A broad patch of leucine, isoleucine and aromatic side chains, bordered by charged and polar groups, poses a double problem. A binder must cover the oily surface closely enough to displace water, while giving the groups at the rim compatible neighbors. Here the patch belongs to the Smg homolog of Stenotrophomonas maltophilia, and the design is a 65-residue minibinder with two helices. All structures and binding effects below come from computation, not experiment.

Target sequence: MKESILDVLLYLFEHYFSEDADLIRDRDSLQNGLIQAGFSPTEINKAFDWLDALAAQRPSVAQARVDGPVRVYHGPELDKLDVECRGFLLYLEQHGILDADQRELVLDRAMALDQDELDLDDLKWVVLMVLFNQPGSEAAYAWMETQMFMDEPEPLH

Starting binder: PSRKERADITFMALLTTLRNLELTQAAIERAEAEGDYERARELKEIEAELGRRAFELFMKWRRLQ

Modelled complex:
Amino acid sequence: MKESILDVLLYLFEHYFSEDADLIRDRDSLQNGLIQAGFSPTEINKAFDWLDALAAQRPSVAQARVDGPVRVYHGPELDKLDVECRGFLLYLEQHGILDADQRELVLDRAMALDQDELDLDDLKWVVLMVLFNQPGSEAAYAWMETQMFMDEPEPLH
Amino acid sequence: PSRKERADITFMALLTTLRNLELTQAAIERAEAEGDYERARELKEIEAELGRRAFELFMKWRRLQ
Repeated sequence: MKESILDVLLYLFEHYFSEDADLIRDRDSLQNGLIQAGFSPTEINKAFDWLDALAAQRPSVAQARVDGPVRVYHGPELDKLDVECRGFLLYLEQHGILDADQRELVLDRAMALDQDELDLDDLKWVVLMVLFNQPGSEAAYAWMETQMFMDEPEPLH
Repeated sequence: PSRKERADITFMALLTTLRNLELTQAAIERAEAEGDYERARELKEIEAELGRRAFELFMKWRRLQ
């Protein structure tokens, strides 16, 4: 099976919400699990580099770019993101779900994937990972940890 | 609605909830910076509710995959 950065990321995301997520709390434990799942060290390292770059969140360069109402895409972006993907990003921005800085972060992270083309489902995962990396998402993570440690209350009957 | 349509609706609700969490966190920071700790406490309760909803929406979306 060919393994891509996105395949590693999806595996991590899926197992982060598994019953073993609270046992995998450091990078070494995650790497061992990924190796046992059959991912190569090269792809694992690329995926961690991708996540590290996401976590570092580049500040908007103070290039006073006039962001017109519609973002203009360039050749590599047009090759990787079709009309449906680009329309989805426009839709999210028009509805206030992404601001311009977040849209550029989504594009940066999408271009850093090692796939030639992304479909809409792939792009949705990138958007989700970007938004989970934003301030405020800690409440969602904290609630997830609570669910893993505190299952539903004892049955009332 | 089809399974895919329900997944798309759920995904949009999830993204909206995550955006609201971001805005709520920013409001908490402003309230704390202004010394309005009563408002910050109220906002933290809202943040917790949004976190619970985000988790529920994420799990629902995953099941529709």

The binder's first helix lays Phe11, Met12, Leu14, Leu15 and Leu18 on the patch, and its second adds Phe55, Phe58 and Trp61. Each variant mutates the reference, meaning the best binder so far, and is compared with it.

The first variant changes glycine 51 to alanine, where the second helix grazes target Ala139, Ala140 and Trp143. Predicted affinity is far lower. No reliable bound structure emerges, but the helix may lie too close to the target to admit even a methyl group.

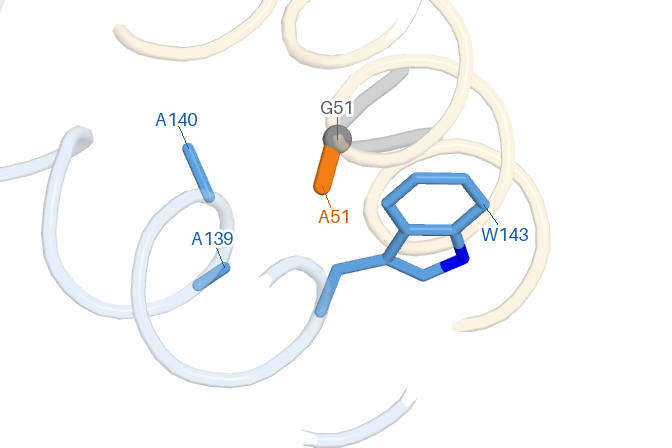
Glycine 51 to alanine, with the old residue gray, the new one orange, and target Ala139, Ala140 and Trp143 blue. These views use one predicted model apiece and draw its polar contacts as dashes; the text follows the consensus of the predictions, so the two can differ.

Phenylalanine 11 to valine is paired with leucine 18 to valine. The ring rests on target Phe88, Lys124 and Leu128, and the leucine on target Leu131 and Phe132. The pair is predicted to weaken binding greatly, and the binder's placement becomes uncertain. Valine is hydrophobic, but may be too short to reach these partners.

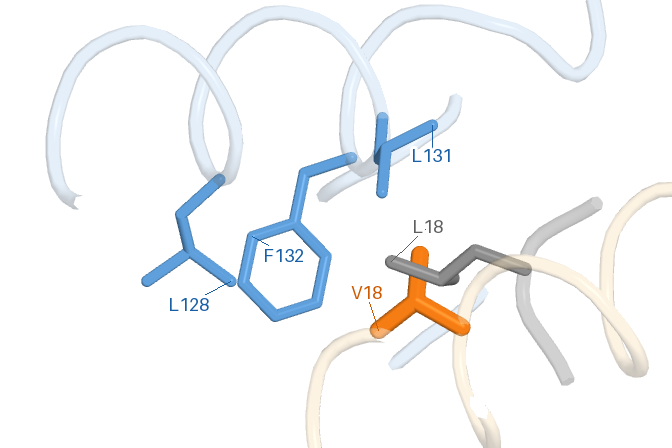
Leucine 18 to valine, with target Leu128, Leu131 and Phe132.

Next come threonine 16 to valine and phenylalanine 55 to leucine. The threonine brushes target Ile97, while the ring lies against target Trp143, Met144 and Gln147. Predicted affinity is lower. The lost aromatic surface is a plausible cause, though no dependable complex confirms it.

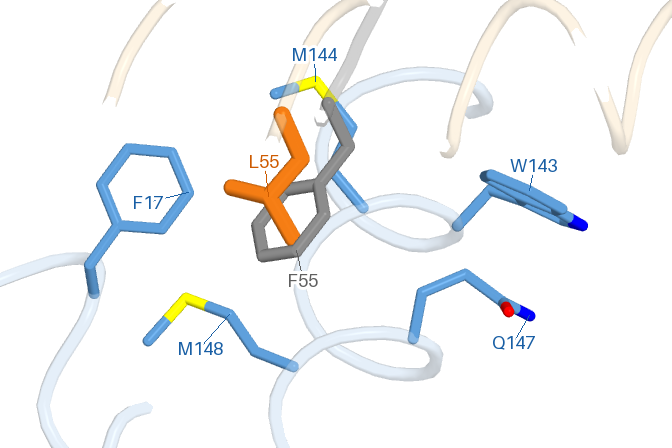
Phenylalanine 55 to leucine, with target Trp143, Met144 and Gln147.

Another variant combines arginine 19 to leucine with glutamate 47 to tyrosine. The arginine hydrogen-bonds to the backbone of target Gly96 and leans on target Ile97; the glutamate meets target Ala139. Binding is predicted to weaken sharply, with no settled pose. Leucine's side chain cannot donate a hydrogen bond, which may contribute.

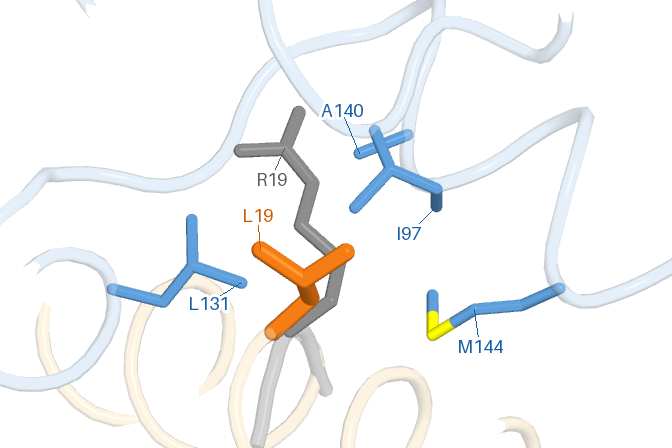
Arginine 19 to leucine, the old binder overlaid on the new pose, with target Ile97 and Leu131.

Glutamine 25 to asparagine and arginine 62 to methionine alter residues that, respectively, touch target Gly136 and form a salt bridge with target Glu14. The result is much lower predicted affinity. The new contacts are unresolved, and either shorter reach or lost charge could be responsible.

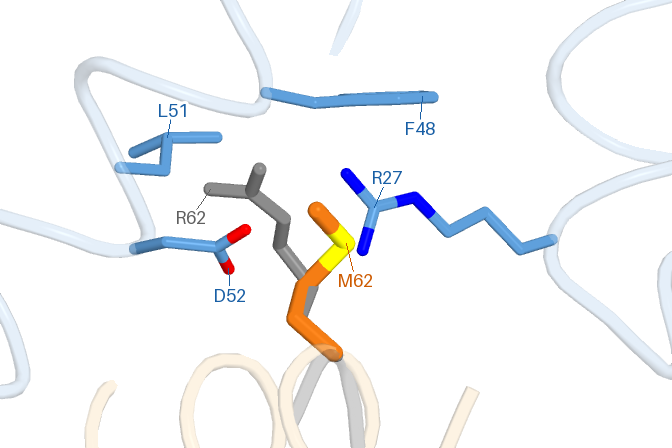
Arginine 62 to methionine, the old binder overlaid on the new pose, with target Arg27 and Phe48.

Phenylalanine 11 to aspartate comes with arginine 52 to valine. The ring contacts target Phe88, Lys124 and Leu128, and the arginine lies along target Trp143. Predicted affinity falls steeply, and no convincing complex forms. A carboxylate is costly to strip of water, so it probably suits the ring's oily surroundings poorly.

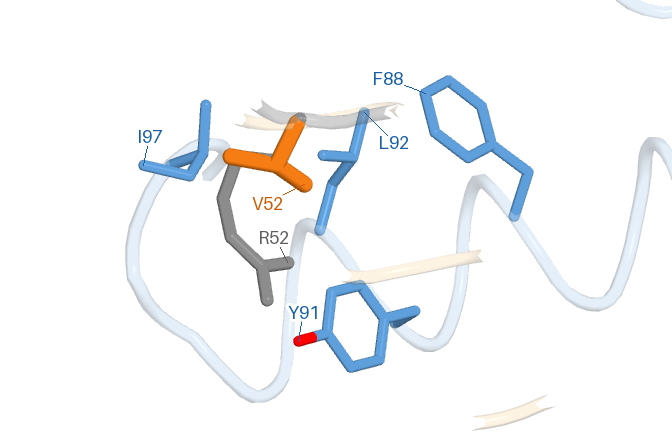
Arginine 52 to valine, the old binder overlaid on the new pose, with target Phe88 and Tyr91.

A broader variant changes phenylalanine 11 to glutamate, arginine 52 to isoleucine, glutamate 56 to valine and tryptophan 61 to methionine. Binder Phe11 and Arg52 have the partners just described, Glu56 has no steady one, and Trp61 covers target Trp125 and Leu128. The set is predicted to weaken binding severely. Its pose is doubtful, perhaps because large rings are lost from both helices.

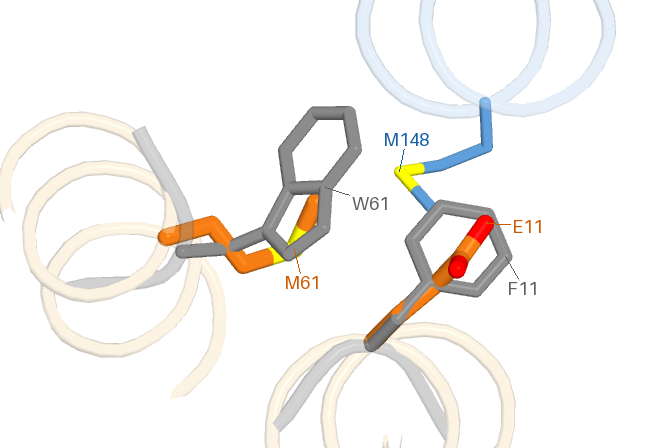
Phenylalanine 11 to glutamate and tryptophan 61 to methionine, the old binder overlaid on the new pose, with target Met148.

Leucine 18 to alanine, arginine 52 to isoleucine, phenylalanine 55 to isoleucine and arginine 62 to leucine arrive together. The original residues cover target Leu131, Phe132, Trp143, Met144 and Gln147 and pair with target Glu14. Predicted affinity is far lower, with no clear docking position. Several losses of packing and charge probably add up.

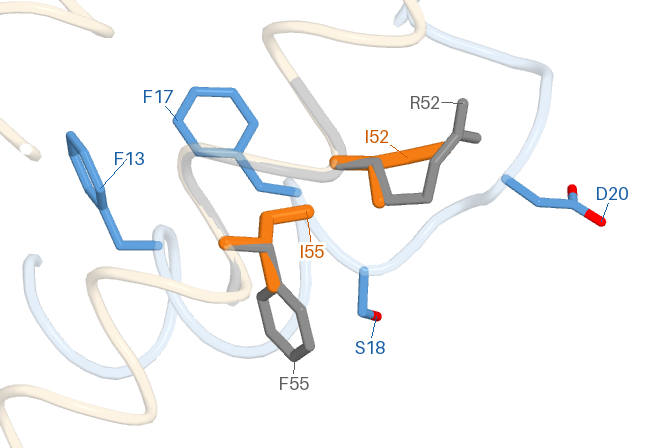
Phenylalanine 55 and arginine 52 to isoleucine, the old binder overlaid on the new pose, with target Phe13 and Phe17.

Glutamate 56 to methionine, alone, changes a second-helix residue with no lasting target contact. It is predicted to weaken binding greatly, and the binder cannot be placed reliably. The contacts do not explain this result.

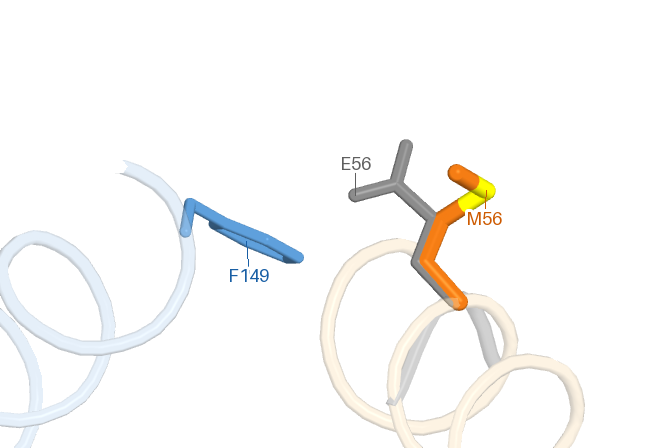
Glutamate 56 to methionine, the old binder overlaid on the new pose, with target Phe149.

Leucine 21 to methionine accompanies arginine 62 to methionine. The leucine skims target Pro135, Gly136, Ala139 and Ala140, and the arginine pairs with target Glu14. Predicted affinity is much lower and the geometry uncertain. A more flexible side chain at 21 or the missing charge at 62 might account for it.

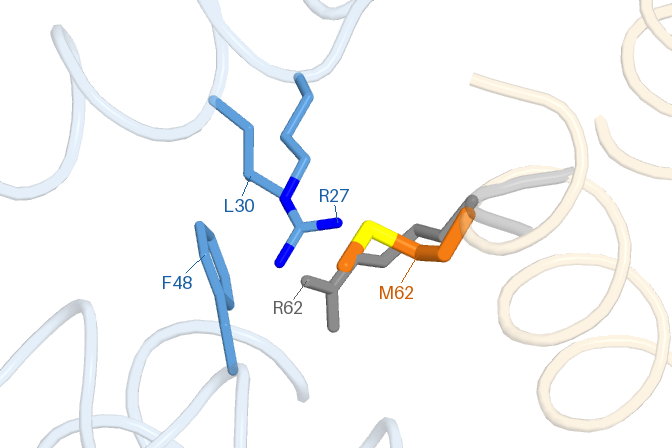
Arginine 62 to methionine, the old binder overlaid on the new pose, with target Arg27, Leu30 and Phe48.

On the second helix, alanine 48 to methionine joins glycine 51 to isoleucine, arginine 52 to methionine and arginine 62 to methionine. The first three positions adjoin target Trp143, and the fourth bridges to target Glu14. Binding is predicted to weaken greatly, without a trustworthy pose. Crowding at 51 may suffice, given the effect of alanine there.

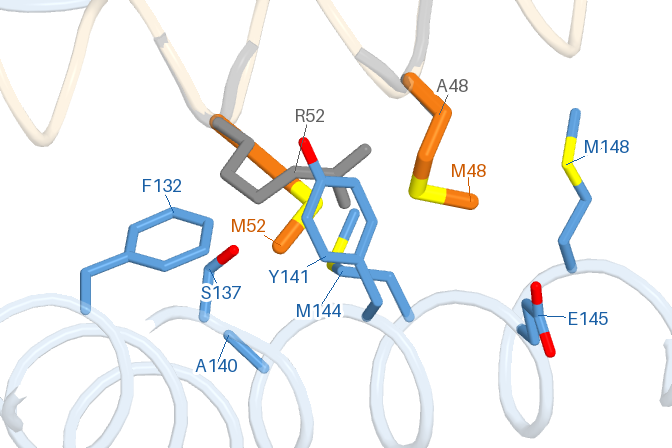
Arginine 52 and alanine 48 to methionine, the old binder overlaid on the new pose, with target Phe132, Tyr141 and Met144.

The starting design, still the reference, next receives arginine 19 to lysine and leucine 21 to isoleucine. The arginine engages target Gly96 and Ile97, while the leucine sits lightly by the target's Pro135 and Gly136 loop. Predicted affinity is higher, and this variant becomes the reference. The binder shifts: its Lys19 keeps target Ile97 and hydrogen-bonds to target Gln102, its Ile21 grazes target Trp143, and its Gln25 leaves target Gly136. The new hydrogen bond may help, but neither mutation is tested alone.

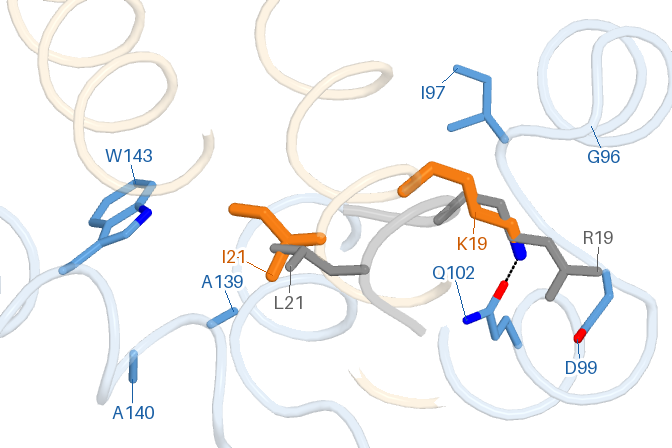
Arginine 19 to lysine and leucine 21 to isoleucine, with target Ile97, Gln102 and Trp143.

Phenylalanine 55 to tryptophan enlarges a ring that now rests on target Met148. Predicted affinity is about the same, so the reference stands. In a shifted pose, the indole meets target Trp143, Gln147, Pro153 and Leu156. Binder Arg52 and Met59 gain packing, while Arg62 trades its salt bridge for a hydrogen bond to the backbone of target Phe13. Gains and losses appear to cancel.

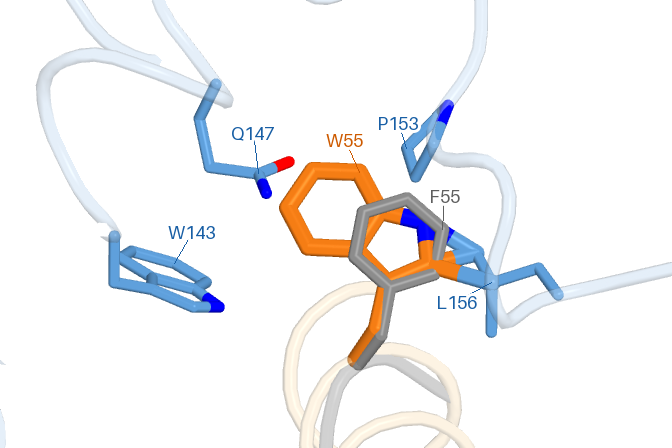
Phenylalanine 55 to tryptophan, the old binder overlaid on the new pose, with target Trp143, Gln147, Pro153 and Leu156.

Leucine 18 to methionine, glutamate 47 to tyrosine, glycine 51 to arginine and arginine 62 to tyrosine are tried together. The leucine fits against target Leu131, Phe132 and Trp143, the glutamate has no steady partner, the glycine skims target Trp143, and the arginine pairs with target Glu14. Predicted affinity is far lower, and no credible arrangement is found. Bulk at 51 is again a likely contributor.

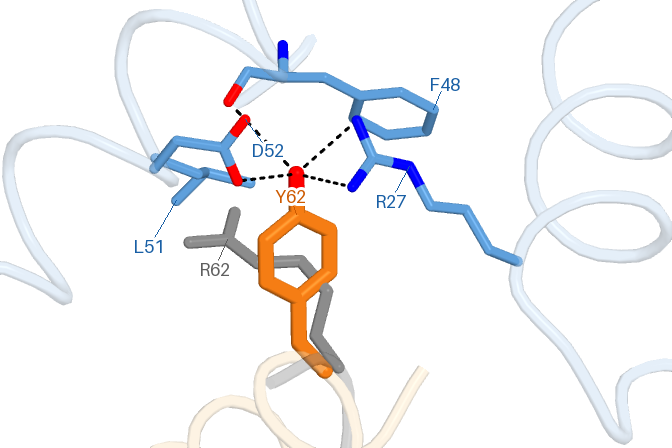
Arginine 62 to tyrosine, the old binder overlaid on the new pose, with target Arg27 and Phe48.

Glutamate 47 to lysine reverses the charge of that unpartnered second-helix residue. The mutation is predicted to strengthen binding greatly and is carried forward. The lysine forms a salt bridge with target Glu138 and lies against target Ala139. As the pose adjusts, binder Gln25 settles on target Pro135 and Gly136, and binder Arg52 on target Trp143. Offering a positive charge to an acidic neighbor probably helps this end of the binder seat itself.

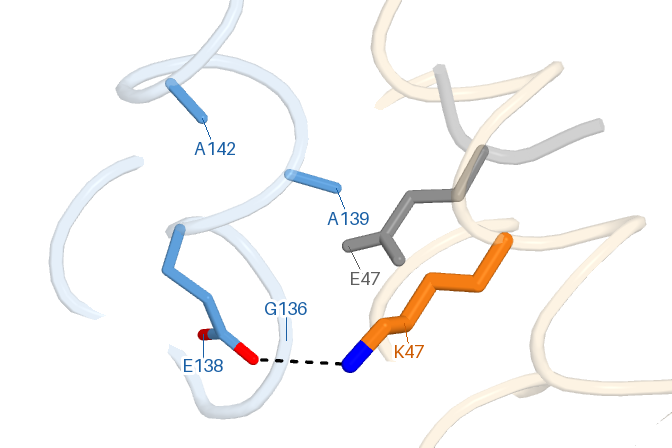
Glutamate 47 to lysine, with target Gly136, Glu138 and Ala139.

Glutamine 25 to histidine changes the residue now covering target Pro135 and Gly136. Predicted affinity is essentially unchanged, and the glutamine stays. Histidine touches the same loop residues while contacts elsewhere come and go, suggesting that either polar side chain can serve.

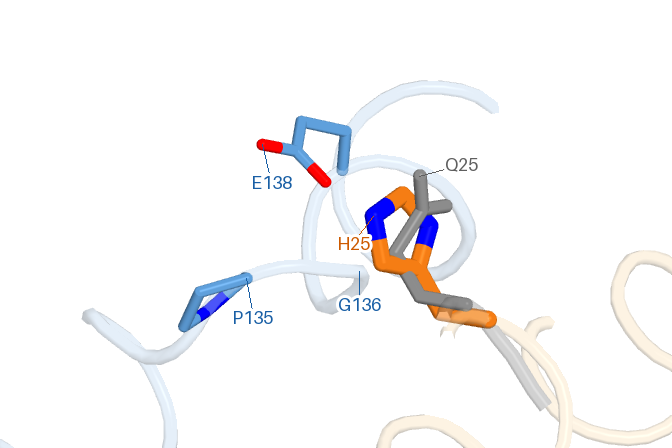
Glutamine 25 to histidine, with target Pro135, Gly136 and Glu138.

Alanine 13 to glutamate, alanine 27 to glutamate, alanine 33 to arginine and methionine 59 to arginine all affect positions without sustained target contact. Predicted affinity is slightly higher, and all four enter the reference. The new residues also make no steady contact, so the interface offers no explanation for the small gain.

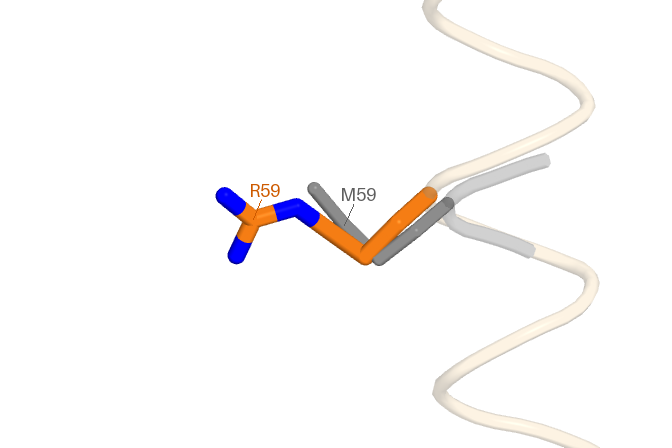
Methionine 59 to arginine, with no target residue near enough to draw.

Threonine 16 to isoleucine is combined with lysine 47 to glutamine. In this reference the threonine brushes target Ile97, and the lysine only grazes target Gly136 and Ala139. The pair is predicted to weaken binding and is not kept. Binder Ile16 finds no steady partner, Gln47 rests on target Gly136, and among other rearrangements binder Phe55 leaves target Met144. Losing the positive charge may matter even without a persistent salt bridge, though the isoleucine could share the blame.

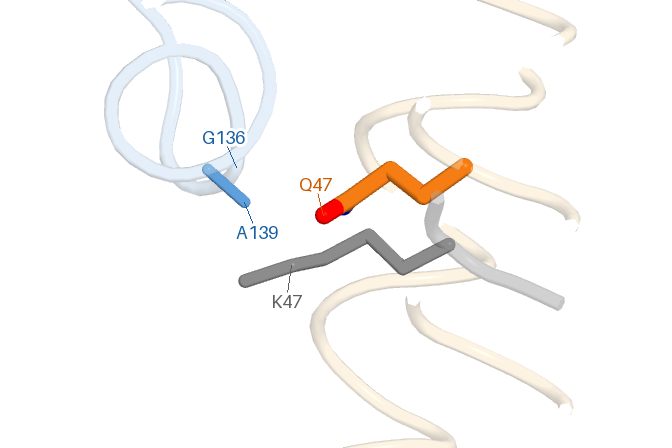
Lysine 47 to glutamine, with target Gly136 and Ala139.

The best design overall thus carries Glu13, Lys19, Ile21, Glu27, Arg33, Lys47 and Arg59. Its modelled interface is well defined, and its predicted affinity is far higher than at the start.

Final binder: PSRKERADITFMELLTTLKNIELTQAEIERAEREGDYERARELKEIKAELGRRAFELFRKWRRLQ

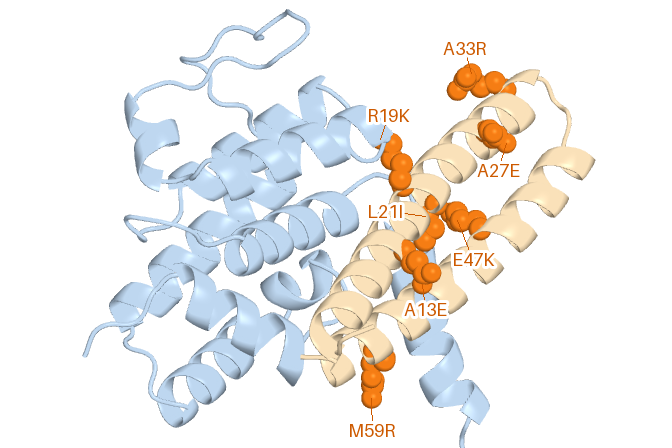
The final complex, with the target pale blue, the binder pale orange and the mutated side chains as orange spheres.

For this target, the predictions favor a core of large hydrophobic side chains. Binder Phe11, Met12, Leu14, Leu15 and Leu18 cover the target surface around Phe88, Leu92, Leu128 and Leu131, while aromatic rings at binder positions 55, 58 and 61 meet target Met144, Phe13 and Trp125. At the rim they favor complementary polar groups: binder Asp8 against target Lys124, binder Arg62 against target Glu14, and binder Lys19 and Glu22 hydrogen-bonded to target Gln102. The clearest single gain is lysine in place of glutamate at binder position 47, near target Glu138.

The predictions also favor keeping binder Gly51 and, for reasons the contacts do not reveal, Glu56. On the weaker evidence of combined mutations, they argue against smaller or acidic residues in the hydrophobic core, and against uncharged replacements at binder positions 19, 47 and 62.